A protein surface that mixes acids, bases and exposed aromatic rings poses an awkward chemical problem: a charge placed to suit one residue may repel its neighbour, and covering a ring may strip water from a polar group nearby. The site considered here, on a bacterial transcription regulator PadR N-terminal domain-containing protein, spread such a mixture across helices, strands and a loop.

Target sequence: MELRGHLDLMLLSSLRQLGSAHGYAIIVALRDGSDGVFDLPEGTVYPALHRLERAGLVNSDWDTSGARRRRVYRLTTDGTAALAAKQREWHAFAHGMRALIAPTASEGLA

Starting antibody Fv: VH: QITLKESGPTLVKPTQTLTLTCTFSGFSLDEGEVELSWIRQPPGKALEWLALIFGSEYISNNPSLKSRLTVTKDTSKNQVVLTMTNMDPVDTATYYCARFDYGTGDSYWGQGTLVTVSS VL: DIQMTQSPSSLSTSVGDRVTITCRASQGIRRKLAWYQQKPGKAPKLLIMEASFSQSGVASRFSGSGSGTDFTFTISSLQPEDVATYFCQQEKRVPETFGQGTKLEIK

In silico complex, binder last:
Amino acid sequence: MELRGHLDLMLLSSLRQLGSAHGYAIIVALRDGSDGVFDLPEGTVYPALHRLERAGLVNSDWDTSGARRRRVYRLTTDGTAALAAKQREWHAFAHGMRALIAPTASEGLA
Amino acid sequence: QITLKESGPTLVKPTQTLTLTCTFSGFSLDEGEVELSWIRQPPGKALEWLALIFGSEYISNNPSLKSRLTVTKDTSKNQVVLTMTNMDPVDTATYYCARFDYGTGDSYWGQGTLVTVSS
Amino acid sequence: DIQMTQSPSSLSTSVGDRVTITCRASQGIRRKLAWYQQKPGKAPKLLIMEASFSQSGVASRFSGSGSGTDFTFTISSLQPEDVATYFCQQEKRVPETFGQGTKLEIK
């Protein structure tokens, strides 16, 4: 599966749904929201979150309210715009793929 | 324990290509919130960020230099290589590689290598 | 790019004095600011991250504060071993940019 091409979309979507979250919560949300299909390791998720932050699409801050500090992530305004753009790209891709890979059902009815 | 060391030529002529290697130990580029960066410091001047690698998959170059910079990795040797084309005397600087962990706040720097660009 | 303006450029003061160094960002960086110490011939050493969080093993006399665009680094009581150049770095956006530095000397 082409994980790299869709990882950003998955992360930005999870943060929009969660509002703000530490990285483990995002990993759990991806796994649970996909019925286990996207069971991603920390070594995949955390570098992507930092890349998104450096690109200005995500912010993070240390949360020191617990026993140990941990980094909490959230979308920026630019991140919300990027999510919308990636959603449009995904919908166009998915539409094209459905038209392409369902030839027996569509063509048989023609 | 974490170490980083820069190696490569210390004298380069104008127009030549500089190749610097960062050899590191004590961590993997596949570690979660870790980045490895190339940073330079001209004598008596501010530090300038050149490039970074996040994990093993993402490389980003300073936009002002991106046509001149290439960053590659050799995971089998724990090395990251910086290549900079068309060197000029203004590129004379100490070049550092550094590791930043944004989850823990840890920072580790190599000792740096001075590269002089002159004819 | 986010420009970092640091002041003063140099400072000469006495052992035991309070030292204050400031950094100003050209646009908001929240708390994404680090402070470094660099001694001659040595690599920079990170002292403060996220504007105010001290690194492990950093003496308690070093502290940082601020958010948004204006940040302050303080040495509460200067010690002889604190002679160095100090500089800030923003970590909000690529490219990460650095202040020009403050050269601290004991008179």
């Amino acid at each position: 599966m082409e994980l790299r091409g869709h990882l950003d979309l998955m992360l930005l979507s999870s943060l929009r749904q969660l509002g703000s979250a530490h990285g483990y919560a995002i990993i759990v949300a991806l796994r649970d929201g996909s019925d286990g299909v996207f069971d991603l390791p920390e070594g995949t998720v955390y570098p992507a979150l930092h890349r998104l932050e450096r690109a200005g699409l995500v912010n993070s801050d240390w949360d020191t309210s617990g026993a140990r500090r941990r980094r909490v992530y959230r979308l920026t305004t630019d991140g919300t715009a990027a999510l919308a753009a990636k959603q449009r790209e995904w919908h166009a891709f998915a539409h094209g793929m459905r038209a392409l890979i369902a030839p027996t059902a569509s063509e048989g009815l023609a | 324990q974490i170490t980083l060391k820069e190696s490569g030529p210390t004298l380069v002529k104008p127009t030549q290509t500089l190749t610097l290697t960062c050899t590191f130990s004590g961590f993997s580029l596949d570690e979660g919130e870790v980045e490895l960066s190339w940073i330079r410091q001209p004598p008596g001047k501010a530090l300038e960020w050149l490039a970074l690698i996040f994990g093993s998959e993402y490389i980003s170059n300073n936009p002002s230099l991106k046509s001149r910079l290439t960053v590659t990795k050799d995971t089998s040797k724990n090395q990251v290589v910086l290549t900079m084309t068309n060197m000029d005397p203004v590129d004379t600087a100490t070049y550092y590689c550094a590791r930043f962990d944004y989850g823990t706040g840890d920072s580790y720097w190599g000792q740096g290598t001075l590269v002089t660009v002159s004819s | 790019d986010i420009q970092m303006t640091q002041s003063p450029s140099s400072l000469s003061t006495s052992v035991g004095d309070r030292v204050t160094i400031t950094c100003r960002a050209s646009q908001g960086i929240r708390r994404k600011l680090a402070w470094y110490q660099q001694k001659p011939g040595k690599a920079p050493k990170l002292l403060i991250m996220e504007a105010s969080f001290s690194q492990s093993g950093v003496a308690s006399r070093f502290s940082g504060s601020g958010s948004g665009t204006d940040f302050t680094f303080t040495i509460s009581s200067l010690q002889p071993e604190d002679v160095a150049t100090y500089f800030c770095q923003q970590e909000k956006r690529v490219p990460e940019t650095f202040g020009q530095g403050t050269k601290l000397e004991i008179k």

Binder residues are marked heavy or light and numbered sequentially along each chain, and all other residues belong to the target. Every structure and binding outcome below was predicted by computation, and none was measured. The starting design served as the first running best.

## Variant 1: heavy 57 and light 50

This variant had aspartate in place of heavy Glu57, which grazed Arg4, and glycine in place of light Glu50, which lay against Trp62 and formed a salt bridge with Arg71, close to the like charge of Asp61. It was predicted to bind worse and was set aside. No reliable pose emerged. Losing the light Glu50 side chain was a plausible cause, but the two effects could not be separated.

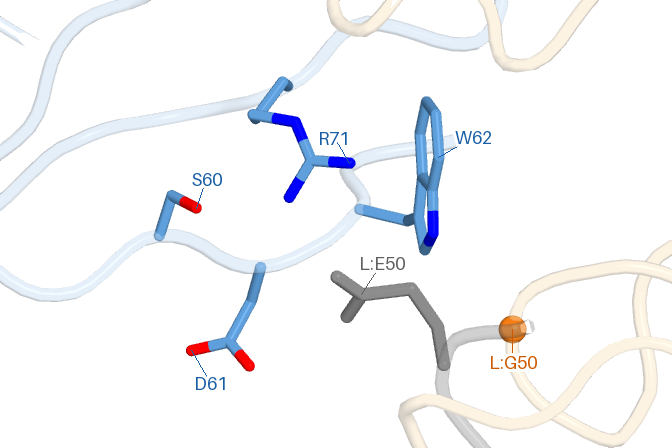
Glycine (new, orange) in place of light Glu50 (old, gray), with target Ser60, Asp61, Trp62 and Arg71 in blue. Throughout, dashed lines are the polar contacts of just the one model drawn; the discussion ignores those that don't recur across predictions.

## Variant 2: light 94

Aspartate was put in place of light Val94, which rested against Arg54. Predicted to bind better, this variant became the running best. The aspartate kept the packing and added a salt bridge to Arg54, suggesting that the arginine was better served by a partner that also answered its charge.

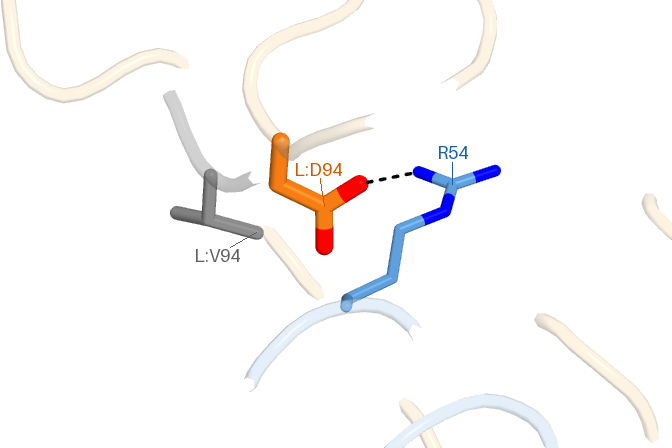
Aspartate in place of light Val94, with target Arg54.

## Variant 3: light 31

Light Arg31 had no lasting contact with the target. With asparagine in its place, the design was predicted to bind better, and the replacement was kept. The short, neutral amide formed a hydrogen bond to Asp61, which apparently outweighed the loss of one between light Lys32 and Ser60.

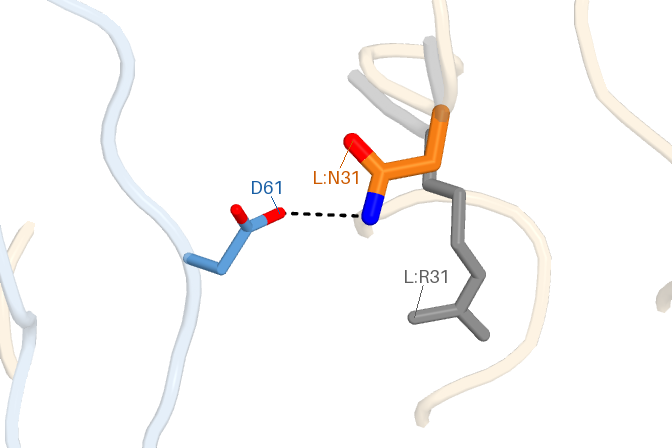
Asparagine in place of light Arg31, with target Asp61.

## Variant 4: light 94

Valine returned in place of light Asp94, which packed and paired with Arg54. The variant was predicted to bind worse, so aspartate stayed. Valine preserved the packing without the salt bridge, again pointing to charge as the useful property here.

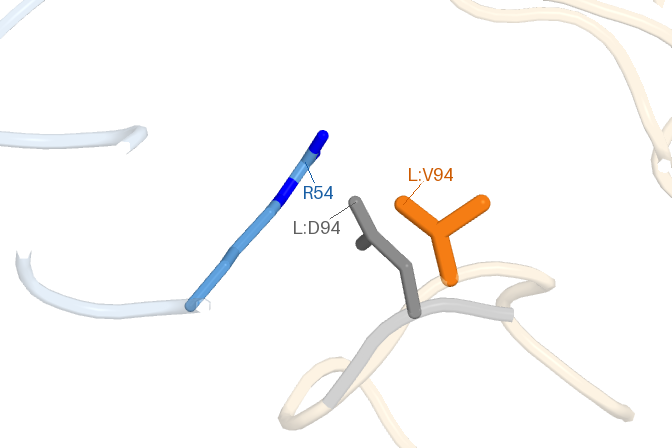
Valine in place of light Asp94, with target Arg54.

## Variant 5: light 31 and 32

Phenylalanine in place of light Asn31 was combined with glutamine in place of light Lys32. The asparagine had hydrogen-bonded to Asp61, while the lysine, though near Arg71, had paired with Glu53 and bonded to the Ser60 backbone. This variant was predicted to bind far worse and was dropped. It could not be placed on the target with confidence, so added bulk and lost polar bonds both remained possible causes.

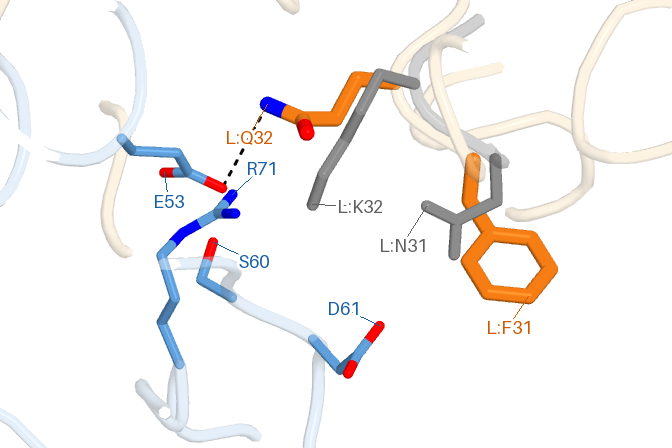
Phenylalanine and glutamine in place of light Asn31 and Lys32, with target Glu53, Ser60, Asp61 and Arg71.

## Variant 6: heavy 32

Isoleucine was tried in place of heavy Gly32, whose backbone hydrogen-bonded to Glu42. Predicted binding was about the same, and glycine stayed. Isoleucine packed against Glu42 and Tyr46, and heavy Glu35 and Tyr102 gained contacts with His50. These gains may have offset losing the backbone bond and the hydrogen bond from heavy Glu33 to Tyr73.

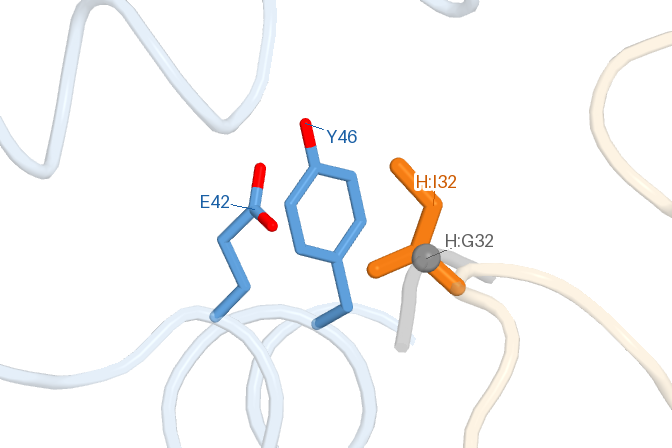
Isoleucine in place of heavy Gly32, with target Glu42 and Tyr46.

## Variant 7: heavy 103

In CDR-H3, tyrosine was put in place of heavy Gly103, which made a backbone hydrogen bond to Trp62. The variant was predicted to bind far worse and was discarded. The ring did pack against Tyr46 and Arg71 and bond to Tyr73, but the Trp62 bond vanished. Heavy Glu33 also lost Tyr73 and sat near the like-charged Glu42, while heavy Tyr102 stopped packing against Glu53. The ring probably made its contacts by crowding its neighbours.

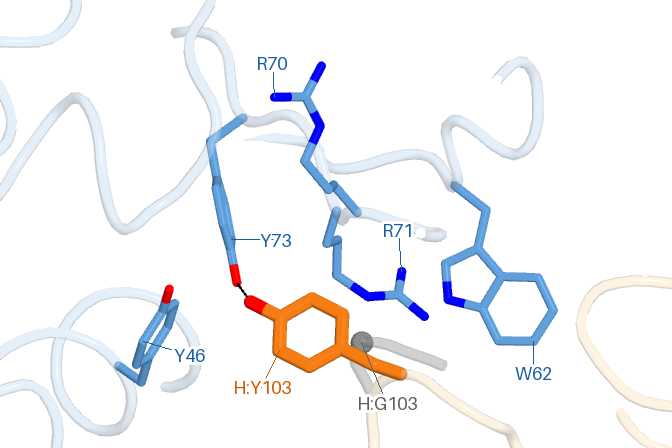
Tyrosine in place of heavy Gly103, with target Tyr46, Trp62, Arg71 and Tyr73.

## Variant 8: light 49

The framework residue light Met49 lay against Trp62. With tyrosine in its place, the design was predicted to bind worse, and methionine was retained. Tyrosine still met Trp62 and added a hydrogen bond to Arg69, but heavy Thr104 lost its backbone bond to that arginine, and heavy Tyr102 traded Glu53 for Arg54. The rigid ring may have disturbed CDR-H3 where flexible methionine had accommodated it.

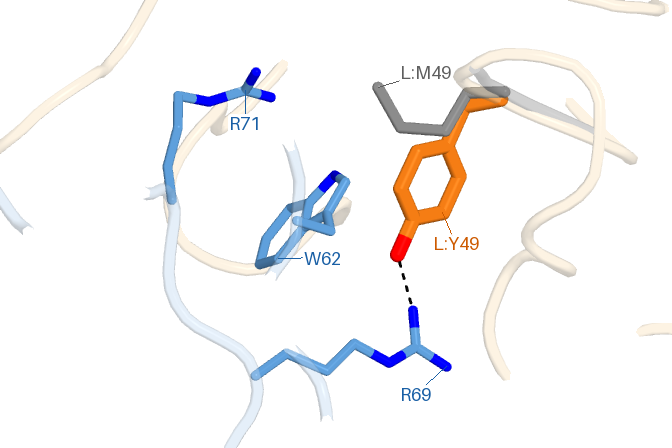
Tyrosine in place of light Met49, with target Trp62, Arg69 and Arg71.

## Variant 9: heavy 103 and light 93

This variant carried leucine in place of heavy Gly103, the backbone partner of Trp62, and tryptophan in place of light Arg93, which brushed Arg54 and Gly56. It was predicted to bind worse and was not kept. Leucine only grazed Arg71, and tryptophan Arg54. As in variant 7, the Trp62 bond, the heavy Glu33 bond to Tyr73 and the heavy Tyr102 packing against Glu53 disappeared, implicating bulk at heavy 103 without isolating it.

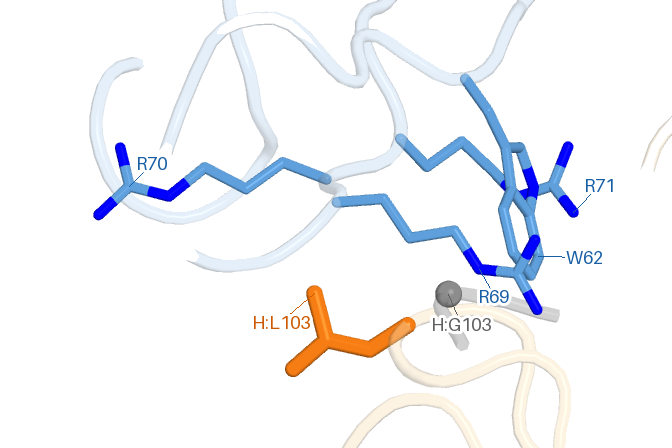
Leucine in place of heavy Gly103, with target Trp62, Arg69, Arg70 and Arg71.

## Variant 10: heavy 102 and light 93

Lysine in place of heavy Tyr102 accompanied asparagine in place of light Arg93, which made only glancing contacts. The tyrosine had hydrogen-bonded to Glu53 and Ser60, packed against Glu53 and Arg71, and held Arg71 through its backbone. The variant was predicted to bind better, and both replacements were carried forward. Lysine kept the Arg71 contacts but lay near the positive Arg54, which the asparagine scarcely reached. Light Lys92 lost a bond to Asn59, and light Asp94 its packing against Arg54. These contacts did not explain the gain.

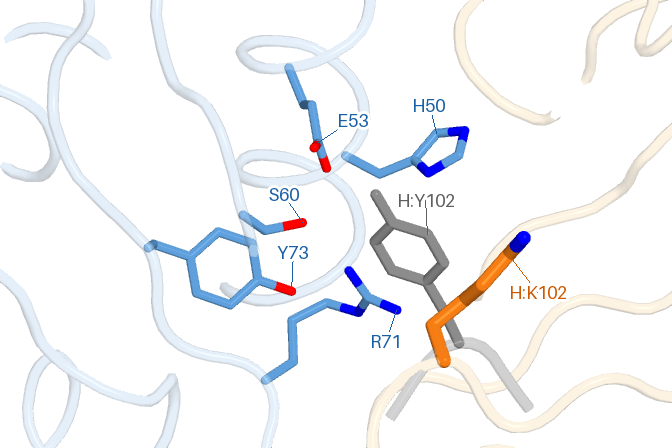
Lysine in place of heavy Tyr102, with target His50, Glu53, Ser60 and Arg71.

## Variant 11: heavy 102

Tyrosine was restored in place of heavy Lys102, which held Arg71, with light Asn93 unchanged. This variant was predicted to bind worse, so lysine remained. Tyrosine packed against His50 and Arg71, bonded to Arg54 and made backbone bonds to Trp62 and Arg71. The comparison isolated a preference for lysine over tyrosine, despite the ring's richer contacts.

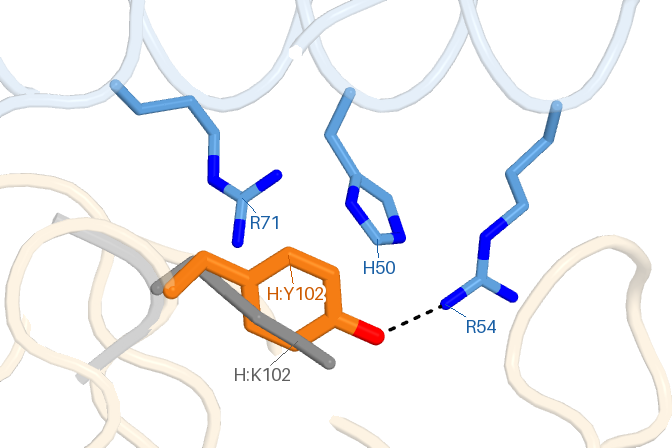
Tyrosine in place of heavy Lys102, with target His50, Arg54 and Arg71.

## Variant 12: heavy 33 and 104

Methionine stood in place of heavy Glu33, which packed against Tyr46 and Arg71 and bonded to Tyr73, and serine in place of heavy Thr104, then in slight contact with Trp62 and Arg69. Predicted to bind far worse, the pair was rejected. Methionine kept the packing and serine made a backbone bond to Arg69, but the Tyr73 bond was lost, as was that from heavy Gly32 to Glu42. Removing an acid beside Arg71 may have mattered, although neither replacement was tested alone.

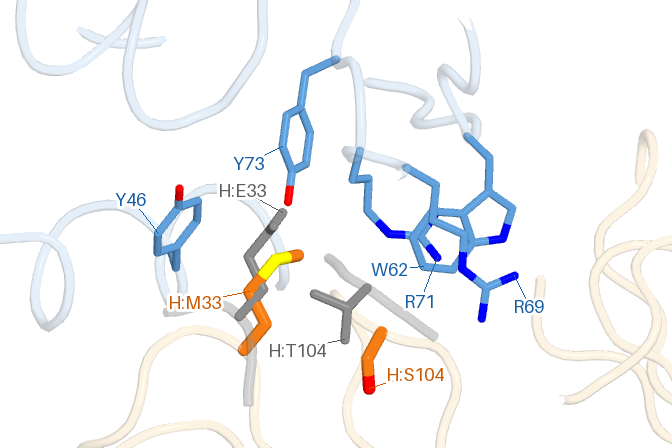
Methionine and serine in place of heavy Glu33 and Thr104, with target Tyr46, Trp62, Arg69, Arg71 and Tyr73.

## Variant 13: light 54

Alanine was put in place of light Ser54, which just reached Arg69. Predicted binding was essentially unchanged, and serine stayed. Alanine made the same marginal contact, so the hydroxyl probably contributed little.

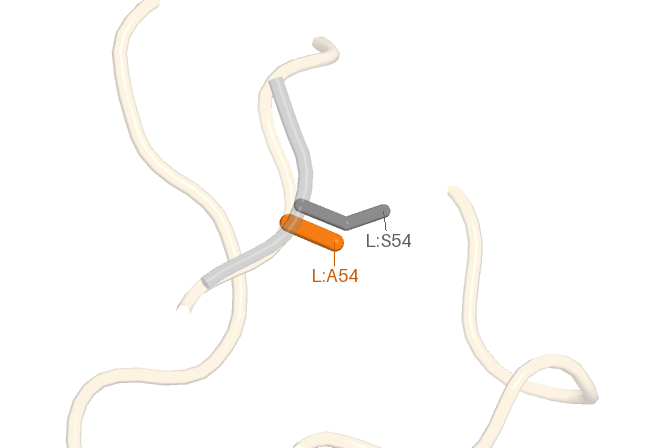
Alanine in place of light Ser54, with no target residue near enough to draw.

## Variant 14: heavy 35

Heavy Glu35 had paired with Arg54 in the starting design but by now had no persistent target contact. With tyrosine in its place, the variant was predicted to bind better and became the running best. Tyrosine made no stable contact either, yet heavy Lys102 left the vicinity of Arg54 and gained a hydrogen bond to His50 and a salt bridge with Glu53. The benefit was probably indirect, and came even though light Arg30 now lay near the like-charged Arg74.

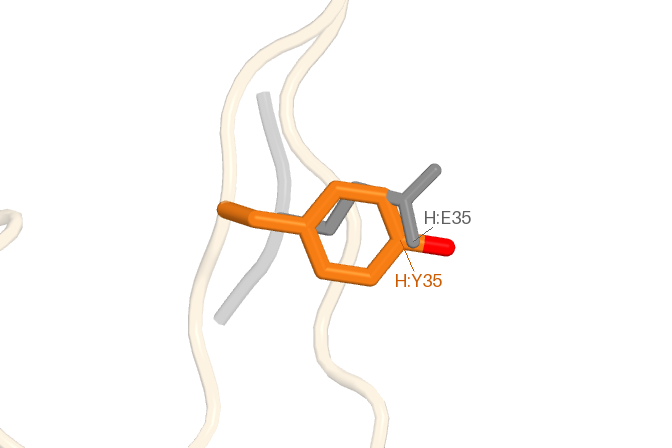
Tyrosine in place of heavy Glu35, with no target residue near enough to draw.

## Variant 15: heavy 57

Glutamine was tried in place of heavy Glu57, which now formed a salt bridge with Arg4. The variant was predicted to bind about equally well and was not adopted. Glutamine merely brushed Thr44 and Pro47, suggesting that the bridge was worth little, as is common for ion pairs open to water.

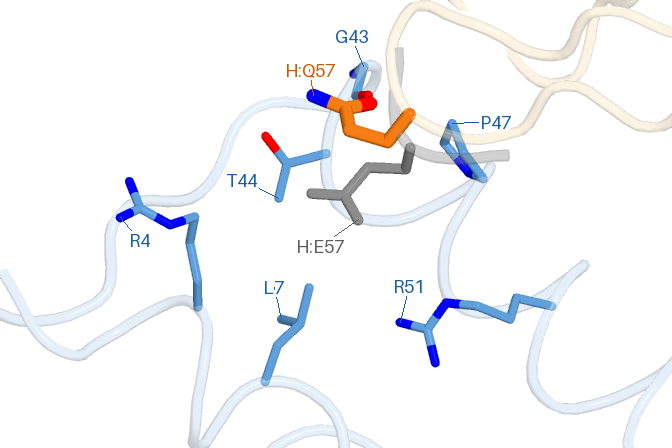
Glutamine in place of heavy Glu57, with target Arg4, Thr44 and Pro47.

## Variant 16: heavy 102

Aspartate was put in place of heavy Lys102, which engaged His50, Glu53 and Arg71. Predicted binding held roughly level, and lysine stayed. Aspartate kept the hydrogen bonds to His50 and Arg71, while light Lys32 switched from Asp61 to Glu53. Heavy Tyr35 and Tyr58 gained packing, and heavy Asp30 and Glu33 lost hydrogen bonds. Such rearrangement may explain why a positive charge was dispensable here.

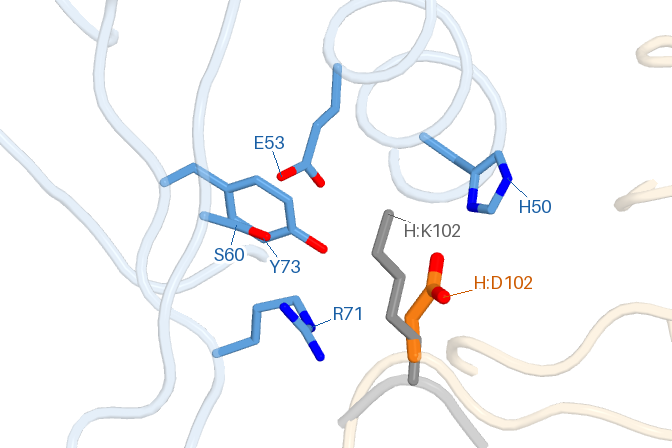
Aspartate in place of heavy Lys102, with target His50, Glu53 and Arg71.

## Variant 17: light 32

Arginine stood in place of light Lys32, which paired with Asp61 and bonded to the Ser60 backbone. The variant was predicted to bind much as before, leaving the running best unchanged. Arginine kept the backbone bond, bonded further to Ser60 and paired with Glu53 instead, while the heavy Lys102 backbone reached Trp62. Either base seemed able to serve between the target's acids.

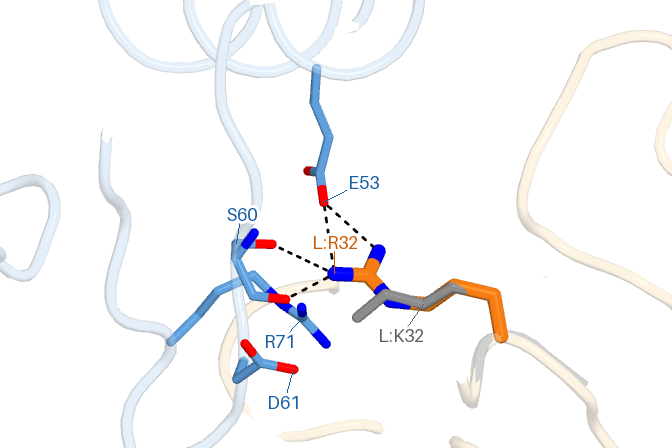
Arginine in place of light Lys32, with target Glu53, Ser60, Asp61 and Arg71.

## Variant 18: light 50

Arginine was put in place of light Glu50, which still lay against Trp62 and paired with Arg71 near Asp61. This variant was predicted to bind far worse and was discarded. Arginine retained the packing and bonded to the Ser60 backbone, but set a positive charge beside Arg71. Turning attraction into repulsion was the likely cause.

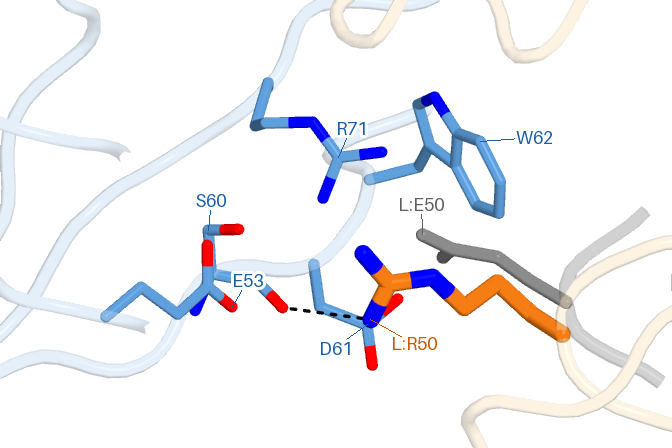
Arginine in place of light Glu50, with target Ser60, Asp61, Trp62 and Arg71.

## What the predictions favored

The best design overall was variant 14, which had a confidently modelled interface and was predicted to bind far better than the start. It differed from the start by heavy Tyr35 and Lys102 and light Asn31, Asn93 and Asp94.

Final sequence: VH: QITLKESGPTLVKPTQTLTLTCTFSGFSLDEGEVYLSWIRQPPGKALEWLALIFGSEYISNNPSLKSRLTVTKDTSKNQVVLTMTNMDPVDTATYYCARFDKGTGDSYWGQGTLVTVSS VL: DIQMTQSPSSLSTSVGDRVTITCRASQGIRNKLAWYQQKPGKAPKLLIMEASFSQSGVASRFSGSGSGTDFTFTISSLQPEDVATYFCQQEKNDPETFGQGTKLEIK

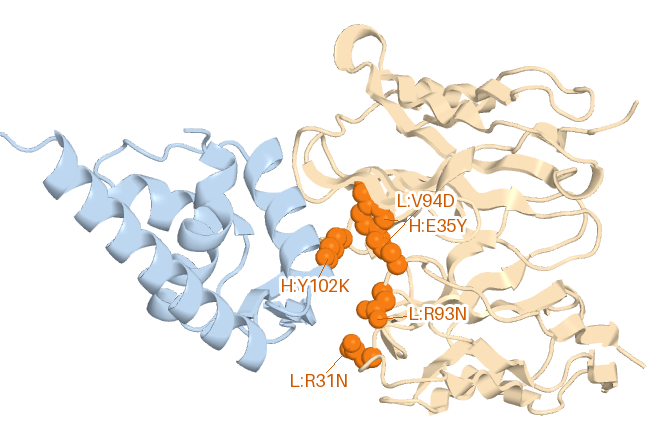
The whole final complex, with the target pale blue, the binder pale orange and the side chains that differ from the start as orange spheres.

The predictions favored matching charge locally. Acids suited the target's arginines, with light Glu50 facing Arg71 and light Asp94 joining light Glu96 at Arg54. Either lysine or arginine at light 32 suited the patch formed by Glu53, Ser60 and Asp61. Asparagine was preferred to arginine at light 31, although its bond to Asp61 did not persist in the final model.

Packing came from light Met49 and Phe53 against Trp62, and from heavy Glu33, Phe54 and Tyr58 along the helix bearing Tyr46 and His50. In CDR-H3, which held Trp62, Arg69 and Arg71 through its backbone, the models favored glycine at heavy 103 and accepted lysine or aspartate at heavy 102, with heavy Tyr35 apparently helping indirectly. Heavy 32, heavy 57 and light 54 tolerated the replacements tried.

The predictions argued against a positive charge at light 50, bulk at heavy 103 and tyrosine at light 49 or heavy 102. Less certainly, since the evidence came from paired replacements, they also argued against removing the charge at light 32 or heavy 33. Added contacts were a poor guide to predicted binding when they came at the expense of the CDR-H3 backbone bonds.